# Binder recognition of the HI0074 family nucleotidyltransferase substrate-binding subunit

The target was a bacterial HI0074 family nucleotidyltransferase substrate-binding subunit.

Target sequence: MGKHLSRPAIVREGFVQRFEITFDLAWKTAKDFMEFEGLHIQPTPRTIIKEAFAANIITDGQAFIDMLEARNLMSYRYDEETFNVIFLKIKKDFYPALEKFRVKLGRKANEAGTFGKTFSIDRRNAETD

Starting minibinder sequence: MITNKEYFEEHPEELKGASDADVEEYKKILGITDEEFENRPIPPKPMRLQIFSAVLRHLLSEL

Modelled complex:
């Protein structure tokens, strides 16, 4: 039951996929916010993470870089020991960093007014007719 | 209330930020159909932030 060390391979692959999607959405959302703020940044994960840290959108830049490396490692074959190490890092380090990011981006989006709604929605109406 | 379909018809550039795999996993995590996804009201935040928040909460349940 405890699952951390003896999970069947298919259960591990499902969890890995969900972590990868979660991490990818995180840095892509940071990209969306920075583009909303008027920045044009090369769209690689590493570049986006570095710029999001410099812009104070990501507080724990090292955790995000480590997540990128873990995500990349898990896209290849890996043994159970490697998965267990990464799983513990997700629980201890990566998930808390993602949660802090979620909270901070939500606050910044609220402070920037209507990120992703009023500004984007109203632009064409203001120009036309 | 604006639906996801209506929102993305007015903001097509925001679809570029989510891959088909991202969207499929989101639907799977929430247990919703394609129709439910297309008709879900758009929150004040961008759709990708909403998806991220949902999948992050789900990930916690697996830890």
């Amino acid at each position: 039951m405890g699952k951390h060390l003896s999970r069947p391979a298919i259960v591990r692959e499902g969890f890995v996929q969900r972590f990868e999607i979660t991490f990818d959405l995180a840095w892509k959302t940071a990209k969306d916010f920075m583009e909303f703020e008027g920045l044009h940044i090369q769209p690689t994960p590493r570049t986006i993470i570095k710029e999001a840290f410099a812009a104070n959108i990501i507080t724990d830049g090292q955790a995000f870089i480590d997540m990128l490396e873990a995500r990349n490692l898990m896209s290849y074959r890996y043994d159970e020991e490697t998965f267990n190490v990464i799983f513990l890092k997700i629980k201890k380090d990566f998930y808390p960093a993602l949660e802090k990011f979620r909270v901070k981006l939500g606050r910044k989006a609220n402070e920037a007014g209507t990120f992703g709604k009023t500004f984007s929605i109203d632009r064409r109406n203001a120009e036309t007719d | 209330m604006i639906t996801n379909k209506e929102y993305f018809e007015e903001h097509p550039e925001e679809l570029k930020g989510a891959s088909d795999a991202d969207v499929e996993e989101y639907k799977k995590i929430l247990g919703i159909t394609d129709e439910e996804f297309e008709n879900r009201p758009i929150p004040p935040k961008p759709m990708r932030l909403q998806i991220f928040s949902a999948v992050l909460r789900h990930l916690l349940s697996e830890l």

All structures and binding effects described here were computed, not measured.

## 1. Variant N4V/K28R/K45F

N4V/K28R/K45F was predicted to improve binding over the starting sequence. Binder Lys45 had made no lasting contact, whereas Phe45 reached from its loop to target Thr29, Asp32, Phe33, Leu105, Ala109 and Thr114. The binder repositioned, and its Val4, Ile32 and Ile42 met target Phe119, while its Arg28 stayed free. Burial of the new aromatic ring plausibly helped, although no replacement was tested alone. This variant became the parent sequence.

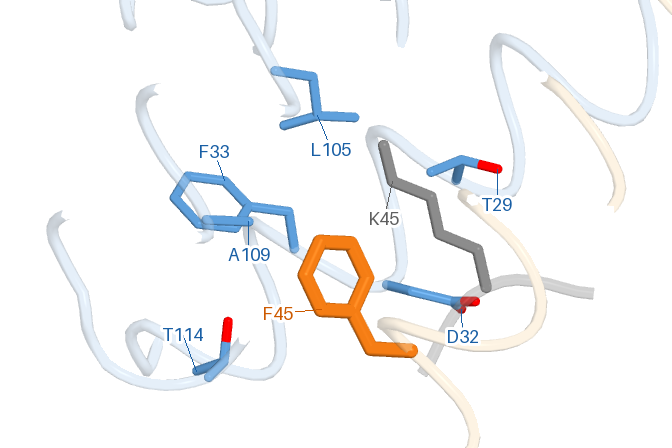
K45F beside target Thr29, Phe33 and Leu105, with the old side chain gray, the new one orange and target residues blue. Throughout, dashed lines are the polar contacts of just the one model drawn; the text follows the consensus of the predictions, so the two can differ.

## 2. Variant E13D/L30M/L56Q

Predicted affinity fell with E13D/L30M/L56Q. In binder helix 4, Leu56 had rested against target Thr22, Tyr95, Leu98 and Arg102. Glutamine lost Arg102 but formed hydrogen bonds to Tyr95 and Glu99, which may not have repaid the cost of removing its amide from water. The other replacements lost only marginal contacts. The parent sequence was kept.

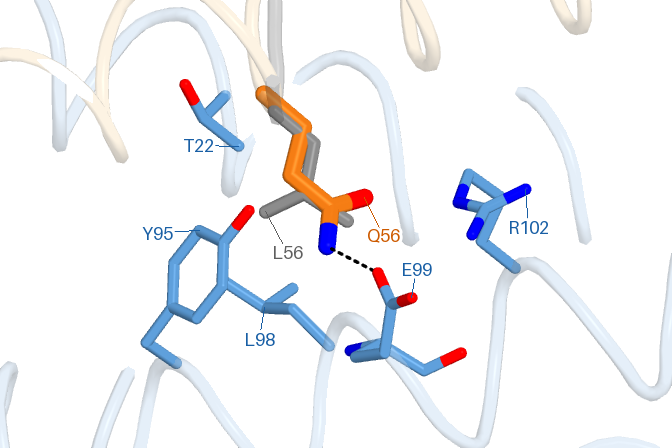
L56Q among target Thr22, Tyr95, Leu98, Glu99 and Arg102.

## 3. Variant K16P/P41K

K16P/P41K was computed to be roughly neutral and was not carried forward. In the binder's loops, Pro16 lay more firmly against target Gln17 and Ile21 than lysine had, and position 41 remained outside the interface. Binder Ile32 lost target Phe119, so small gains and losses may have cancelled.

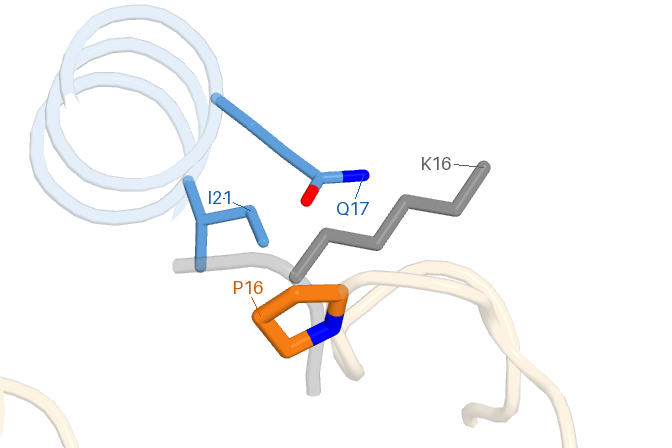
K16P beside target Gln17 and Ile21.

## 4. Variant F45T/L49V

F45T/L49V was predicted to bind worse than the parent sequence. Binder Thr45 retained only target Asp32 from the broad patch that phenylalanine had covered. In helix 4, binder Leu49 had reached target Thr29, Leu105 and Phe115, whereas valine merely grazed Thr29. Both shorter side chains probably left nonpolar surface uncovered.

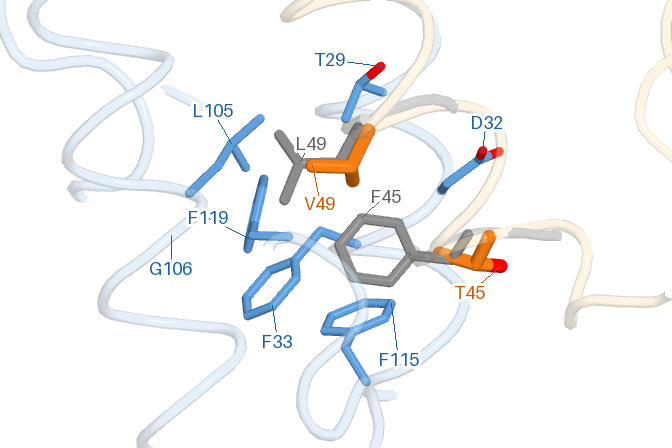
F45T/L49V with target Thr29, Asp32, Phe33, Leu105 and Phe115.

## 5. Variant F52M/E62R

F52M/E62R was computed to be strongly unfavorable. In the parent sequence, Phe52 of helix 4 had occupied a pocket lined by target Thr22, Leu25, Ala26, Leu98, Phe101 and Arg102, and binder Glu62 had formed a salt bridge with target Arg18. The variant could not be placed reliably on the target, so poorer pocket filling and repulsion between arginines remained conjectures.

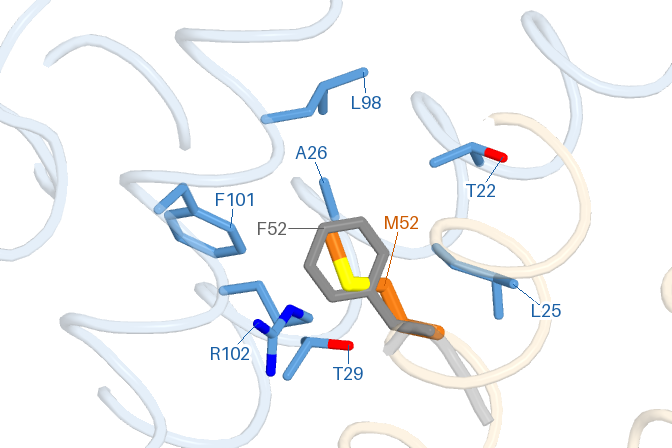
F52M with target Leu25, Ala26, Leu98 and Phe101.

## 6. Variant M47Y/L59M/L60R

M47Y/L59M/L60R, all in helix 4, was predicted to impair binding. Binder Met59 kept leucine's contacts with target Phe15, Phe19 and Thr22 but lost Arg18. Binder Arg60 still lay against target Tyr95, placing a charge where leucine may have fitted better. A faint contact between binder position 47 and target Phe119 also disappeared.

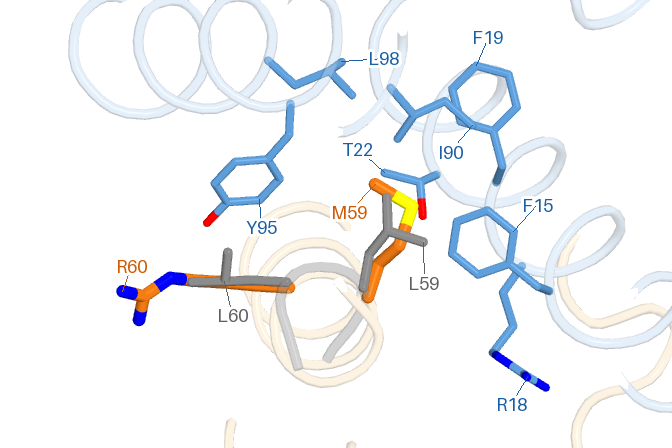
L59M/L60R near target Phe15, Arg18, Phe19 and Tyr95.

## 7. Variant E14Y/R48E/Q50V

With E14Y/R48E/Q50V, predicted affinity fell. Binder Arg48, in helix 4, had formed a salt bridge with target Asp32, and glutamate instead brought two negative charges together. Binder Val50 also gave up most of glutamine's contact with target Phe115 and Phe119. These losses apparently outweighed the added contact between binder Tyr14 and target Ile21.

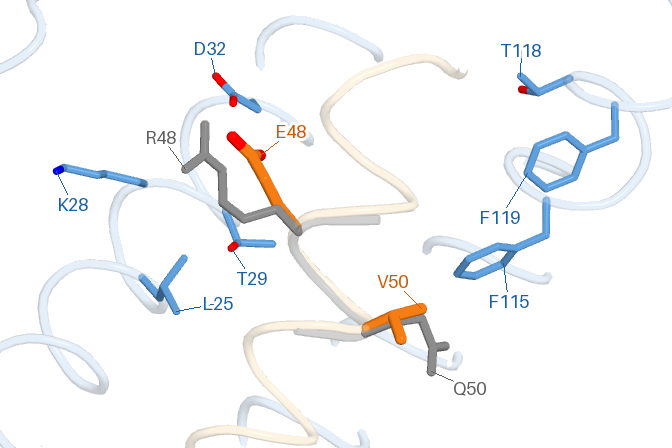
R48E/Q50V with target Thr29, Asp32, Phe115 and Phe119.

## 8. Variant L49K/V55A

The helix 4 pair L49K/V55A was computed to be unfavorable. Binder Lys49 still met target Thr29 and Leu105 but lost Phe115, while binder Ala55 kept target Thr22 and no longer reached Leu25. A charge in largely nonpolar surroundings, a gap left by the smaller side chain, or both could have been responsible.

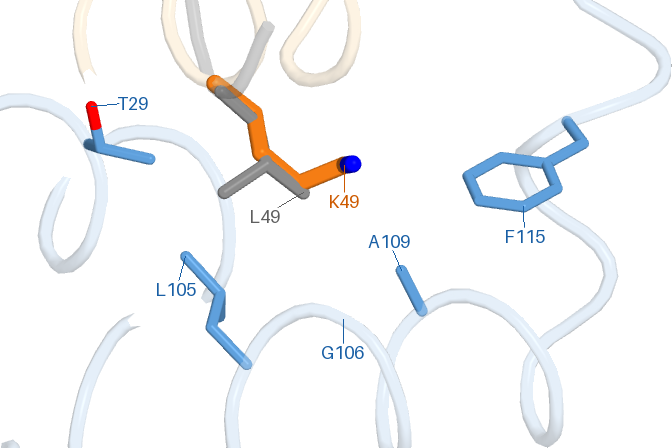
L49K among target Thr29, Leu105 and Phe115.

## 9. Variant R40K/E62L

Predicted affinity rose sharply with R40K/E62L. Near the end of helix 4, binder Leu62 kept contact with target Phe15 but surrendered glutamate's hydrogen bonds to His4 and salt bridge with Arg18. Target Arg18 now formed backbone hydrogen bonds with binder Glu14 and Lys16, while binder loop position 40 only exchanged one glancing contact for another.

Leucine may have suited the aromatic neighbor while releasing the arginine to other partners, although the two replacements were not separated. This variant became the new parent sequence.

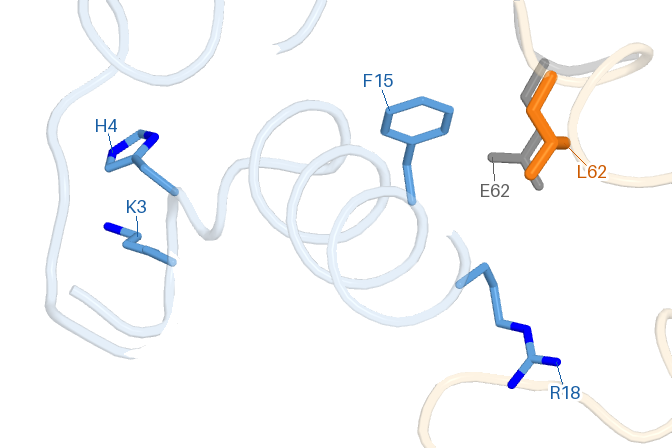
E62L beside target His4, Phe15 and Arg18.

## 10. Variant E14S/P41H/F52H

E14S/P41H/F52H was predicted to bind far worse than the new parent sequence. Binder His52 retained only target Leu25, losing Ala26, Leu98, Phe101 and Arg102, which suggested that a smaller, polar ring suited this pocket poorly. The binder moved, its Ser14 lacked the backbone hydrogen bond to target Arg18, and its His41 stayed clear of the target.

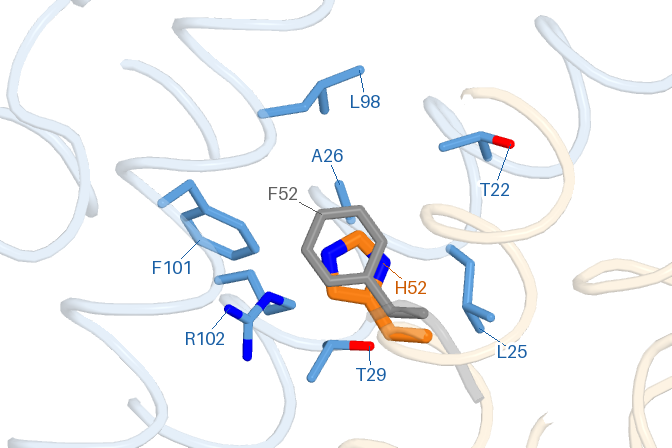
F52H among target Leu25, Ala26, Leu98, Phe101 and Arg102.

## 11. Variant L49Y/L60K

L49Y/L60K was predicted to impair binding severely. Binder Tyr49 kept leucine's partners, added target Arg102 and Gly106, and formed a hydrogen bond to the Arg102 backbone. Binder Lys60 remained against target Tyr95. These contacts did not explain the result, although binder Gly17 and Ala18 lost their hold on target Gln17 and Arg18.

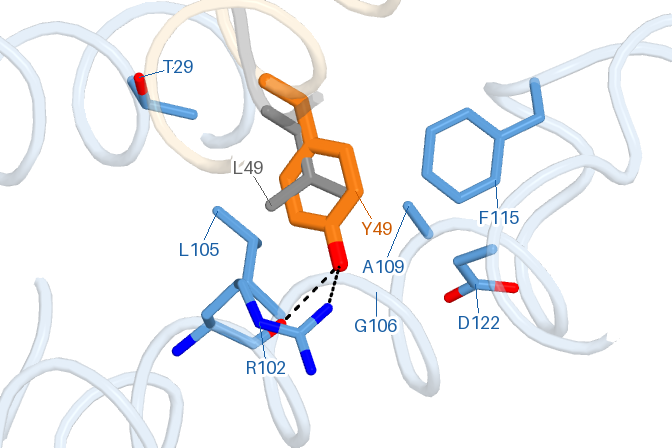
L49Y with target Thr29, Arg102, Leu105, Gly106 and Phe115.

## 12. Variant I29E/L49Y/S53A

Predicted affinity fell steeply for I29E/L49Y/S53A. Binder Tyr49 again formed a hydrogen bond to the backbone of target Arg102, a residue that binder Ala53 touched as serine had. Position 29, in binder helix 2, had no lasting contact before or after. The binder was displaced, perhaps to accommodate tyrosine, and its Glu14 lost target Arg18 and Ile21.

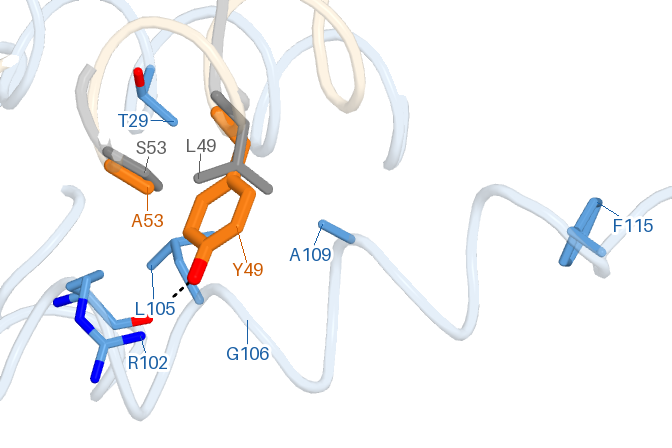
L49Y/S53A near target Thr29, Arg102, Leu105 and Ala109.

## 13. Variant I29E/P46I/Q50F

I29E/P46I/Q50F was computed to be highly unfavorable. Binder Pro46, just before helix 4, had touched target Phe115, and isoleucine added Ala109 and Thr114. Binder Glu29 and Phe50 found no steady partners. The binder settled differently, and its Glu14 and Lys16 lost contacts, possibly because proline's rigidity had helped to orient it.

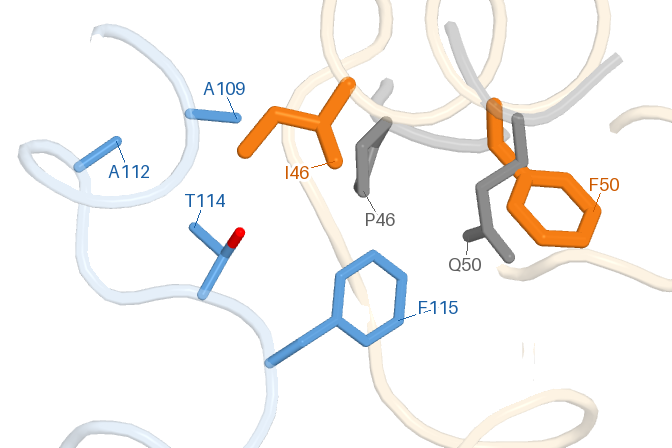
P46I/Q50F with target Ala109, Thr114 and Phe115.

## 14. Variant L49S/I51W/L59E

The helix 4 variant L49S/I51W/L59E was predicted to bind much worse. Binder Glu59 gained a salt bridge with target Arg18 but abandoned Phe15, Phe19 and Thr22. Binder Ser49 kept only target Phe115, and binder Trp51 scarcely reached target Leu25, against which isoleucine had rested. The ion pair probably could not offset so much lost nonpolar contact.

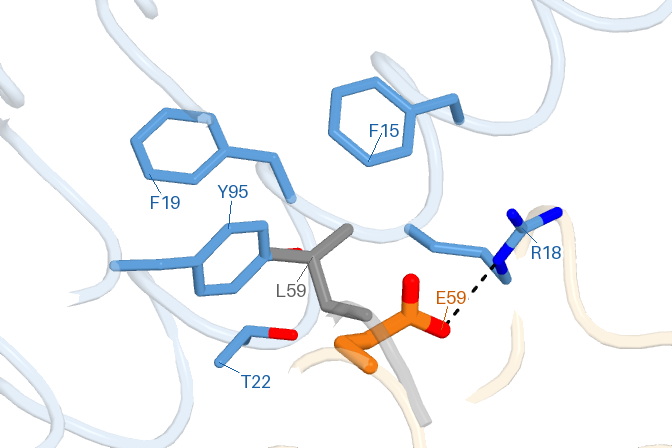
L59E among target Phe15, Arg18, Phe19, Thr22 and Tyr95.

## 15. Variant I29E/Q50F

I29E/Q50F lowered predicted affinity. Binder Phe50 reached target Ile121, whereas glutamine had lacked a steady partner, and binder Glu29 stayed free. The binder moved, however, and its Gly17, Ala18 and Phe45 lost contacts. The penalty was milder than in variant 13, suggesting that P46I had added to the loss there.

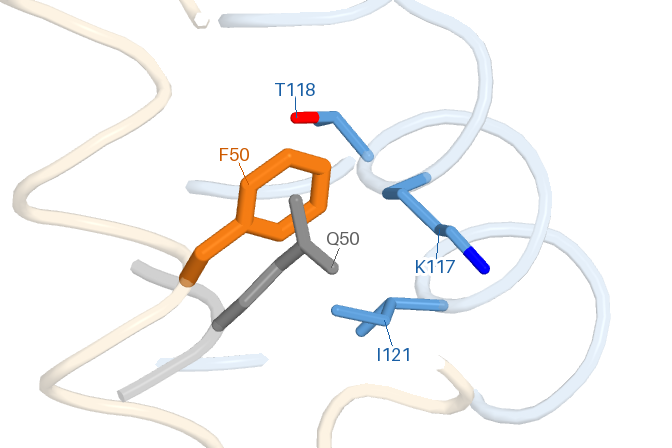
Q50F beside target Lys117, Thr118 and Ile121.

## 16. Variant I29E/L49Y

A large fall in predicted affinity accompanied I29E/L49Y. Binder Tyr49 made the same added contacts as in variant 11, Glu29 made none, and binder Gly17 and Ala18 again disengaged. The large loss in variant 12 therefore had not required S53A. Every variant containing L49Y fared far worse, which implicated tyrosine's bulk or polarity, although it was never tested alone.

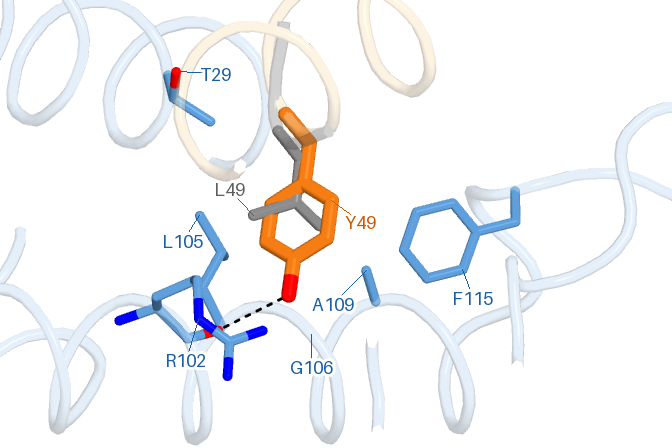
L49Y beside target Thr29, Arg102, Leu105 and Gly106.

## The resulting design and the target's preferences

The best design was variant 9, which carried N4V/K28R/R40K/K45F/E62L. It had a confidently modelled interface and was predicted to bind far better than the starting sequence.

Final sequence: MITVKEYFEEHPEELKGASDADVEEYKRILGITDEEFENKPIPPFPMRLQIFSAVLRHLLSLL

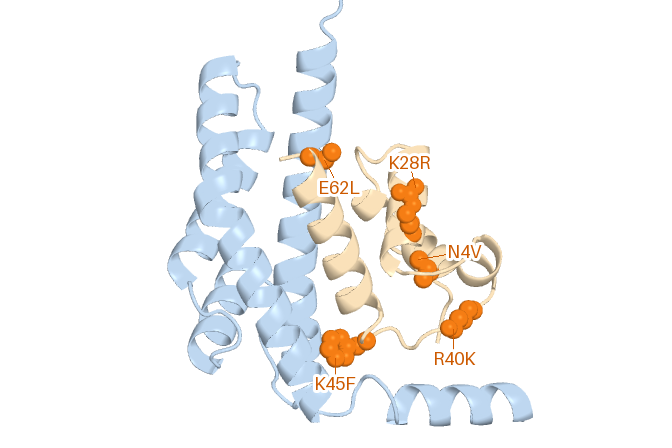
The final complex, with the target pale blue, the binder pale orange and side chains that differ from the start as orange spheres.

The predictions favored a continuous nonpolar face along binder helix 4. Phe52 filled the pocket around target Leu98 and Phe101, flanked on the binder by Leu49, Ile51, Val55 and Leu56, while binder leucines 59, 60, 62 and 63 covered the region around target Phe15 and Tyr95. They also favored a positive side chain at binder position 48 opposite target Asp32, an aromatic Phe45 and rigid Pro46 in the preceding loop, and backbone hydrogen bonds from binder residues 14, 16 and 17 to target Gln17 and Arg18.

Although replacements were tested in groups, the predictions argued against polar or shortened side chains on the nonpolar face, a negative charge at binder position 48 and tyrosine at 49. New hydrogen bonds and salt bridges did not rescue predicted affinity when the surrounding fit was disturbed.